# Side-chain swaps in a nanobody against a Paenibacillus larvae toxin-like protein

The target is a toxin-like protein from Paenibacillus larvae.

Target sequence: MGEKLGSLTIEKGQGPDSENVLSISEFGGICQEWIKVLPETNYKVELSVKQDADDGSEVTIASKNGKELGKLAIKEKESNGEFKTYTFHFHSGQNTEVGLYFVYLASSGTKHPMNVTNFKITRR

Starting nanobody, numbered sequentially along the chain: QVQLVESGGGLVQAGGSLRLSCAASGSSVTFNYMGWYRQAPGKERELVAAINNDDGTPYYADSVKGRFTISRDNAKNTVYLQMNSLKPEDTAVYYCAALSYETIKTYWGQGTQVTVSS

Modelled complex:
Amino acid sequence: MGEKLGSLTIEKGQGPDSENVLSISEFGGICQEWIKVLPETNYKVELSVKQDADDGSEVTIASKNGKELGKLAIKEKESNGEFKTYTFHFHSGQNTEVGLYFVYLASSGTKHPMNVTNFKITRR
Amino acid sequence: QVQLVESGGGLVQAGGSLRLSCAASGSSVTFNYMGWYRQAPGKERELVAAINNDDGTPYYADSVKGRFTISRDNAKNTVYLQMNSLKPEDTAVYYCAALSYETIKTYWGQGTQVTVSS
Repeated sequence: MGEKLGSLTIEKGQGPDSENVLSISEFGGICQEWIKVLPETNYKVELSVKQDADDGSEVTIASKNGKELGKLAIKEKESNGEFKTYTFHFHSGQNTEVGLYFVYLASSGTKHPMNVTNFKITRR
Repeated sequence: QVQLVESGGGLVQAGGSLRLSCAASGSSVTFNYMGWYRQAPGKERELVAAINNDDGTPYYADSVKGRFTISRDNAKNTVYLQMNSLKPEDTAVYYCAALSYETIKTYWGQGTQVTVSS
């Protein structure tokens, strides 16, 4: 999980079971590679997020031309400073590749980053 | 060559209002988010307000809720910040920011100074 845009770091051993986490601390951020999908298919996205700031963030799946296909909005206090597992869905439409984006909208960025781990995408 | 250009900053008395504008120039890209960050001397840059351009959902820092309003034009490449009931602690350089999934880039403006005197 390398840096793409914004402030992304890999924090080793910081997950709930000592796994690595992706840490986002500024406006913007993206996943490293395009995700292959079957067209006209429903998908479930699962991930664990820790966010202890009172700000919001969004996790989105978007097409190559930037169209949002599905999102998870994490409002203030939802994760309560602990990792919590979230689920959302998207329909691929005509797309065969999608992007996963982590958008940190929080005002307390570097002190209270958005931490993400245990990402999983499955066909429904 | 995307450029974000802020305008509307200046000096204002406490309790007053200002409206900031940020326009993207030289751009045909889709901006999925636009927003405003600010930085006072000796402090970290912090979110003021942002808007998801796909569905219009706004986000605000707690310190400005109820006083500031973010909005956008129909073309989704100009964002506004209406700042009411200004306080001296709102004094900062205000930066426009935008995010595009299409270009996989975050864009920042040069900043505009807002100074609130008591």

Every structure and outcome here comes from computational prediction, and none is measured.

## Y33E, A98G and Y101S

Should Y33E in CDR1, with A98G and Y101S in CDR3, be considered a gain-of-binding variant?

Result: No, predicted binding falls sharply, and the variant cannot be placed reliably. In the starting design, binder Tyr33 and Tyr101 both cover target Val103 and hydrogen-bond to target Glu58 and Thr60, respectively, while binder Ala98 only grazes the target. Losing both rings probably strips the interface, though no single swap can be blamed.

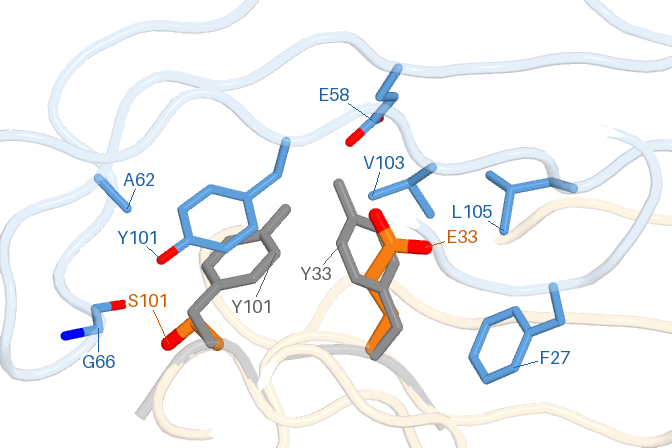
Y33E and Y101S laid onto the earlier pose near target Phe27, Glu58 and Val103, with old side chains gray, new ones orange and target residues blue. These views use one predicted model apiece and draw its polar contacts as dashes; a bond that most other predictions lack is treated as absent in the text.

## A98Q

Can A98Q in CDR3 be regarded as beneficial for engagement of the target?

Result: No, it is predicted to be detrimental. Glutamine, like alanine, only brushes target Phe27. The nanobody shifts, and its Tyr59 stops resting against target Glu58, so the longer side chain may disturb the fit indirectly.

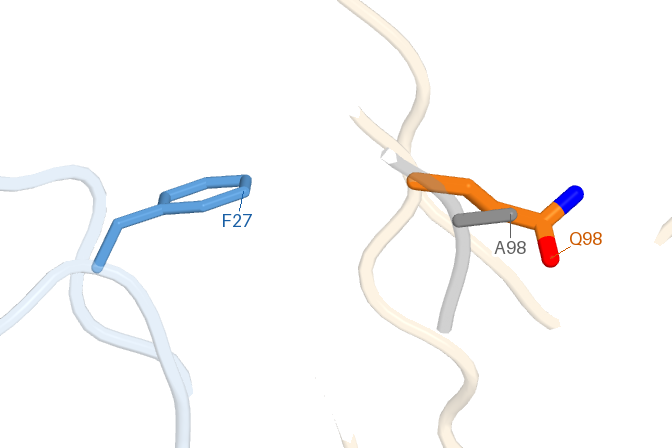
A98Q beside target Phe27.

## T57V

Does T57V in CDR2 improve binding, or is it a liability?

Result: Neither; it is modelled as about neutral and is not kept. Threonine skims target Lys71 and Lys75, and valine finds no lasting partner. Binder Tyr101 gains contacts while binder Asn52 and Tyr59 lose some with target Glu58, changes that may cancel out.

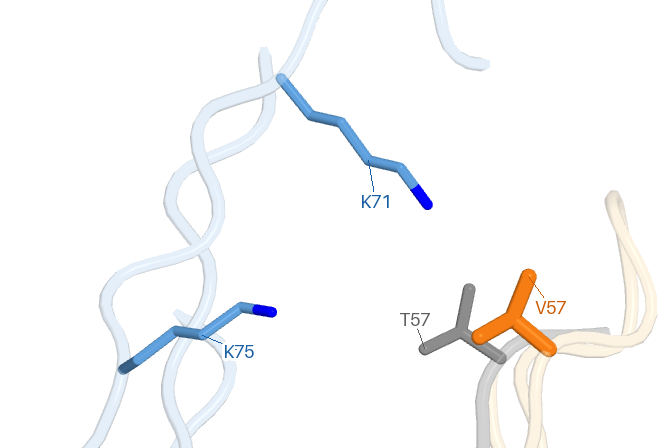
T57V near target Lys71 and Lys75.

## N52T

If N52T in CDR2 were adopted, would it be worth keeping for binding purposes?

Result: No, predicted binding declines with it. Binder Asn52 hydrogen-bonds to target Glu58, whereas threonine hardly reaches that residue or target Lys71. Its hydroxyl probably sits too close to the backbone to replace the amide.

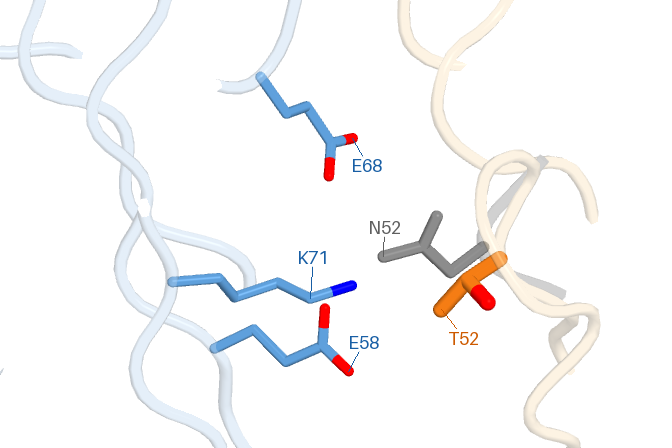
N52T with target Glu58, Glu68 and Lys71.

## T57W, A98M and Y101Q

Should T57W in CDR2, with A98M and Y101Q in CDR3, count as a gain-of-binding variant?

Result: No, it is predicted to lose binding heavily, and no dependable arrangement emerges. Bulkier side chains replace binder Thr57 and Ala98, both marginal contacts, while glutamine replaces a ring lying against target Thr60, Ala62, Tyr101 and Val103. Crowding, lost hydrophobic contact or both could be responsible.

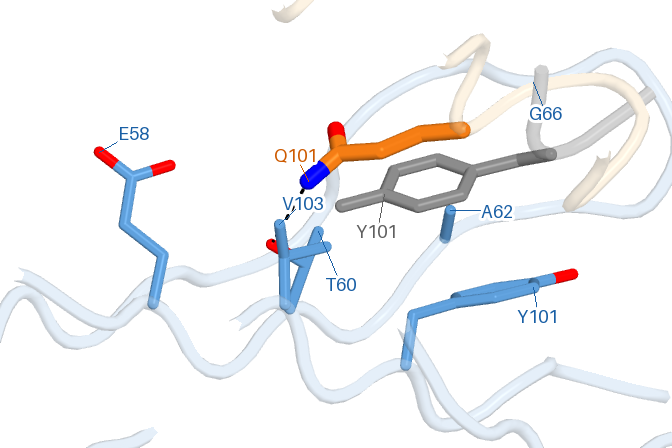
Y101Q among target Thr60, Ala62, Tyr101 and Val103.

## Y33V, D55H and Y59L

Can Y33V in CDR1, with D55H and Y59L in CDR2, be regarded as beneficial?

Result: No, the set is predicted to be severely detrimental, leaving the binding mode uncertain. Binder Tyr33 and Tyr59 both touch target Leu105 and hydrogen-bond to target Glu58, bonds that valine and leucine side chains cannot make. Histidine also removes the negative charge paired with target Lys71. Any of these losses may contribute.

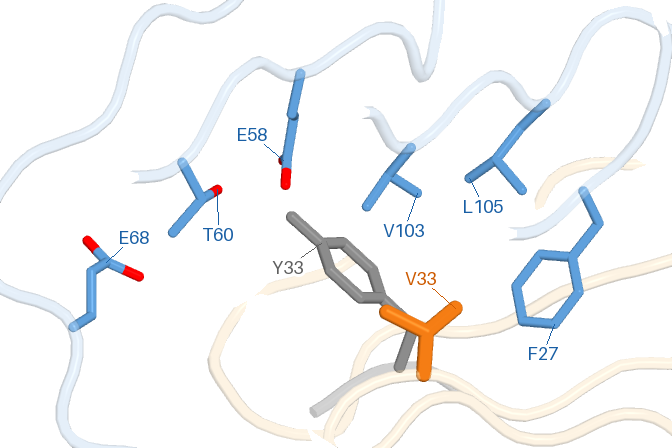
Y33V facing target Phe27, Glu58, Val103 and Leu105.

## L99E, Y101V and K105V

Do L99E, Y101V and K105V, all in CDR3, improve binding, or are they a liability?

Result: They are a large predicted liability, with no trustworthy placement. Binder Lys105 has no stable contact to lose, but Leu99 lies against target Phe27 and Gly28, where a carboxylate may be costly to bury. Valine may also be too short to replace binder Tyr101.

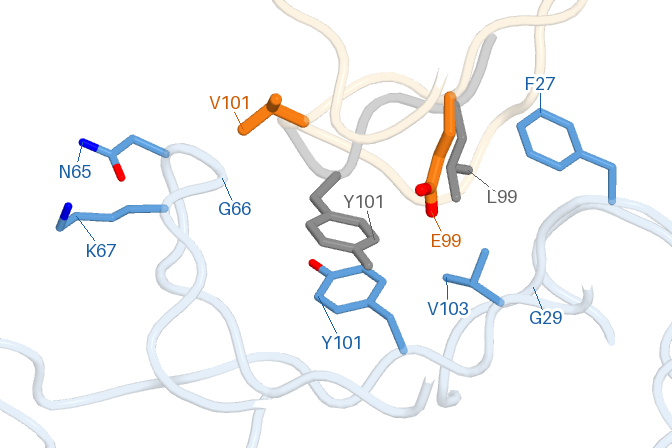
Y101V and L99E laid onto the earlier pose near target Phe27, Tyr101 and Val103.

## N52R, Y59R and I104Y

Would N52R and Y59R in CDR2, with I104Y in CDR3, be worth keeping?

Result: No, computed binding declines with them. Binder Arg52 turns a hydrogen bond into salt bridges with target Glu58 and Glu68, but sits near the like charge of target Lys71. Binder Tyr104, unlike isoleucine, settles around target Ile30 and Trp34 and bonds to the target backbone. However, binder Arg59 keeps only target Leu105, giving up tyrosine's hold on Glu58, and binder Asn32 loses its bond to target Gly66. The losses seem to outweigh the gains.

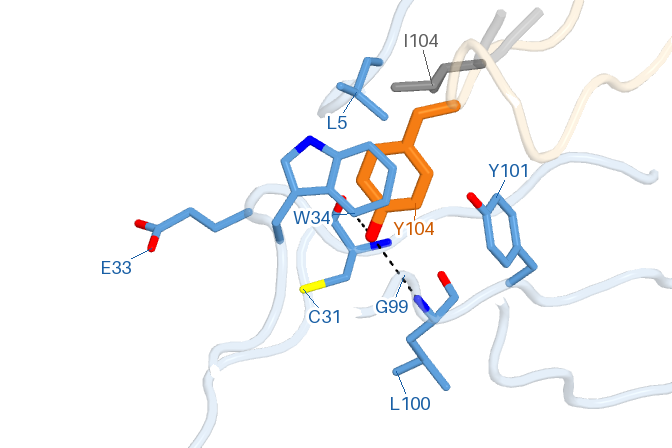
I104Y with target Cys31, Trp34, Leu100 and Tyr101.

## T106F

Should T106F in CDR3 be considered a gain-of-binding variant?

Result: No, it loses predicted binding. Threonine touches target Phe27, while phenylalanine spreads across target Leu5 and Phe27 through Ile30. Elsewhere, binder Tyr59 and Asp54 lose close contact with target Glu58 and Glu68, respectively. Accommodating the ring may come at the expense of CDR2.

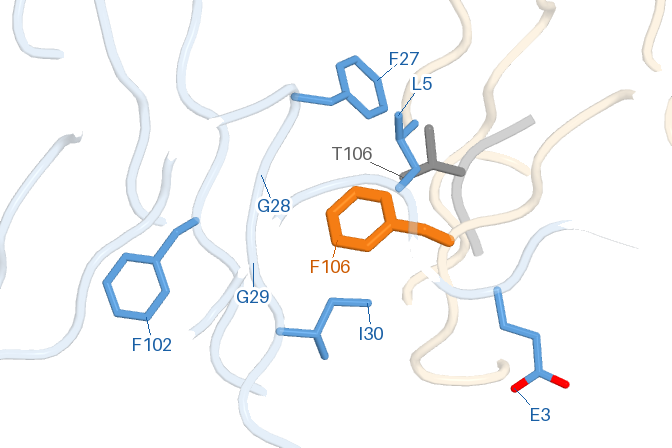
T106F against target Leu5, Phe27, Gly28 and Ile30.

## I104W

Can I104W in CDR3 be regarded as beneficial for engagement of the target?

Result: No, it is modelled as detrimental. Isoleucine has no consistent partner, and tryptophan reaches target Cys31 and Tyr101. Yet the nanobody moves and its Tyr59 no longer leans on target Glu58, again suggesting that a new CDR3 ring carries a cost elsewhere.

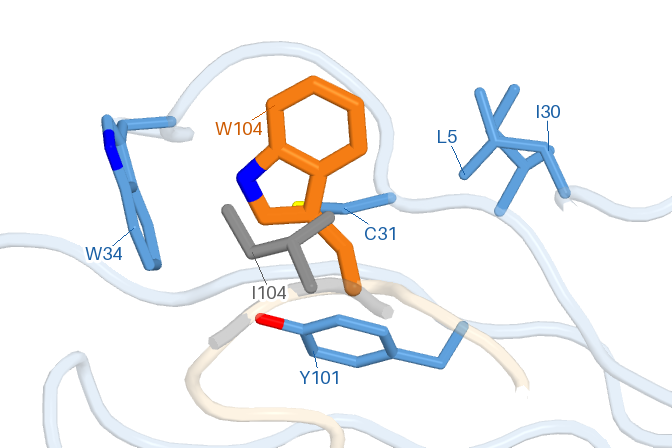
I104W near target Cys31, Trp34 and Tyr101.

## N32G, Y33V and Y59E

Do N32G and Y33V in CDR1, with Y59E in CDR2, improve binding, or are they a liability?

Result: They are a severe predicted liability, and no convincing complex forms. The swaps remove the amide bonded to the backbone of target Gly66 and both tyrosines bonded to target Glu58. Binder Glu59 might also repel that acid, but the effects cannot be separated.

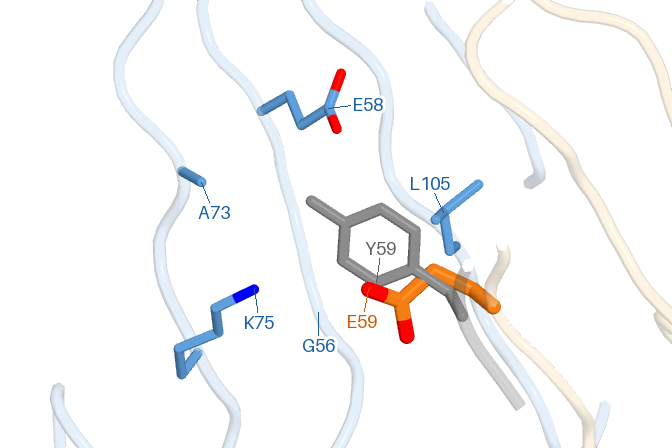
Y59E beside target Gly56, Glu58 and Leu105.

## L99Q

If L99Q in CDR3 were adopted, would it be worth keeping?

Result: No, predicted binding declines steeply. Glutamine retains leucine's contact with target Phe27 but loses Gly28, and binder Asp54 and Tyr59 loosen against the target. So large an effect from one similarly sized replacement suggests that this site needs a nonpolar side chain.

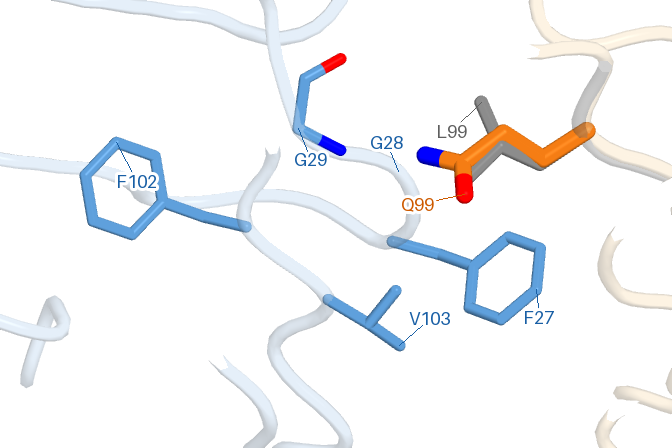
L99Q with target Phe27, Gly28 and Val103.

## Y33R

Should Y33R in CDR1 be considered a gain-of-binding variant?

Result: No, it is expected to lose binding. Arginine keeps target Phe27 and forms a salt bridge with target Glu58, but abandons target Val103 and Leu105 and approaches the positive target Lys71 as the pose shifts. Charge pairing apparently cannot replace the ring's hydrophobic coverage.

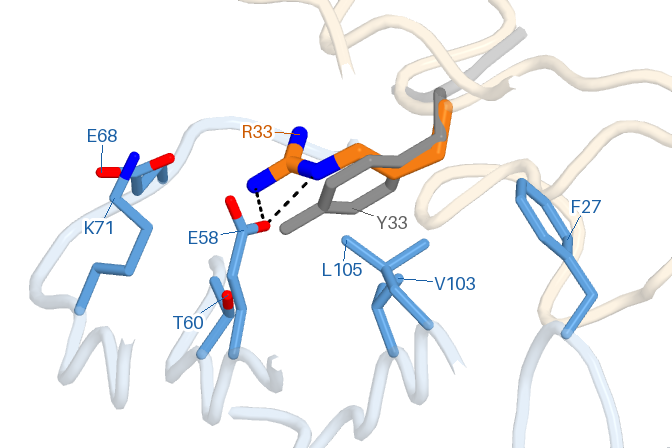
Y33R among target Phe27, Glu58, Lys71, Val103 and Leu105.

## Y101L

Can Y101L in CDR3 be regarded as beneficial for engagement of the target?

Result: Yes, it is predicted to be beneficial, and this variant becomes the running best. Leucine gives up tyrosine's contacts with target Ala62 and Val103 but stays against target Thr60 and Tyr101, and its backbone hydrogen-bonds to the latter. Binder Tyr33 takes over the hydrogen bond to target Thr60. Leucine may fit more comfortably while staying long and nonpolar enough. Serine, glutamine and valine appear here only alongside other swaps, so they offer no clean comparison.

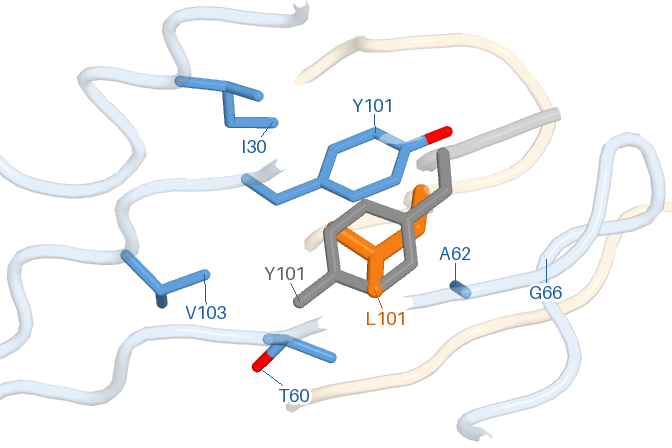
Y101L with target Thr60, Ala62, Tyr101 and Val103.

## T30R, T57L and T106R

Added to Y101L, do T30R in CDR1, T57L in CDR2 and T106R in CDR3 improve binding, or are they a liability?

Result: They improve predicted binding, and all join the running best. Where threonine only grazes the surface, binder Arg30 hydrogen-bonds to the backbone of target Asn65 and lies along Gly66 and Lys67. Binder Leu57 trades threonine's hydrogen bond to target Lys71 for contact with target Lys75. Binder Arg106 stays against target Phe27 and adds a bond to its backbone. Arginine's reach plausibly suits exposed carbonyls, but the credit belongs to the set.

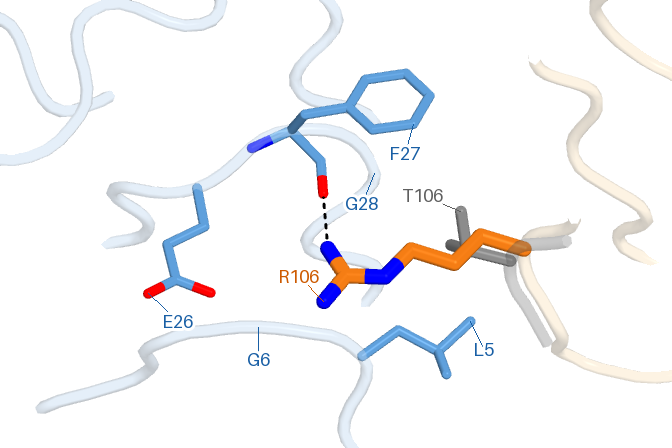
T106R beside target Glu26, Phe27 and Gly28.

## R30Q, D55Q and P58T

Would R30Q in CDR1, with D55Q and P58T in CDR2, be worth keeping for binding purposes?

Result: No, modelled binding declines, so the running best stands. Binder Gln30 loses arginine's bond to target Asn65. Binder Gln55 escapes the like charge of target Glu68 but forfeits the salt bridge to target Lys71, and binder Thr58 lacks the bond from proline's backbone to target Lys75. These lost polar links probably explain the decline, in unknown proportions.

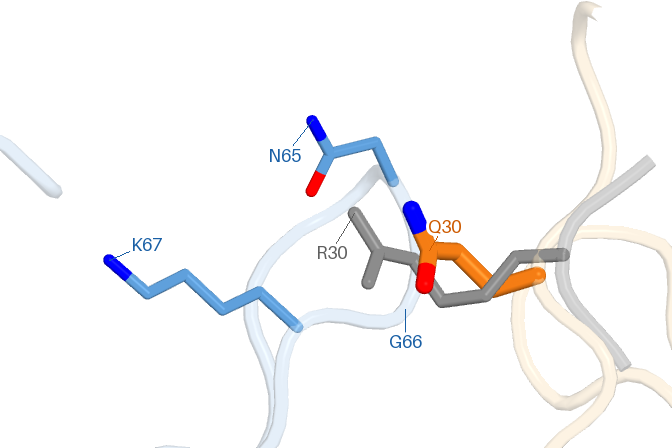
R30Q near target Asn65, Gly66 and Lys67.

## What this target wants from a binder

The overall best design carries T30R, T57L, Y101L and T106R. It is predicted to bind far better than the start, with a confidently modelled interface.

Its sequence: QVQLVESGGGLVQAGGSLRLSCAASGSSVRFNYMGWYRQAPGKERELVAAINNDDGLPYYADSVKGRFTISRDNAKNTVYLQMNSLKPEDTAVYYCAALSLETIKRYWGQGTQVTVSS

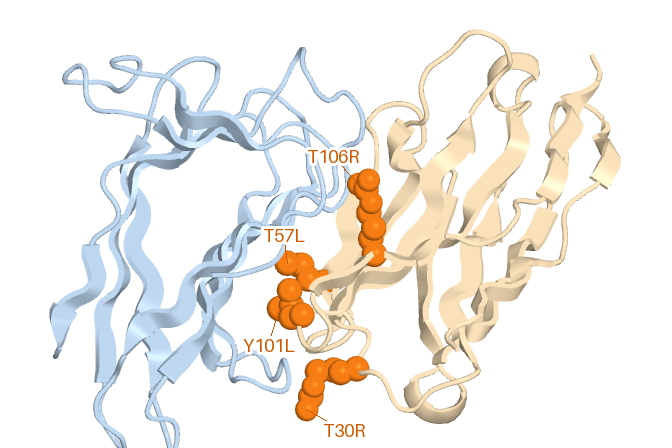
The whole final complex, with the target pale blue, the binder pale orange and the side chains changed from the start as orange spheres.

The predictions favor a binder that covers target Phe27, Val103 and Leu105 while hydrogen-bonding to target Glu58. On the nanobody, that means tyrosines at 33 and 59, asparagine at 52 and nonpolar leucine at 99, with another leucine at 101 against target Thr60 and Tyr101. Around this core, they favor binder Arg30, Leu57 and Arg106 as a group. Support for keeping binder Asn32, Asp55, Pro58 and Tyr59 rests on their contacts and on combined swaps.

The predictions disfavor polar replacements at binder position 99, glutamine at 98, arginine at 33 and aromatic rings at 104 or 106. Extra contacts tend not to raise predicted binding when they loosen the hold on target Glu58 and its hydrophobic neighbors.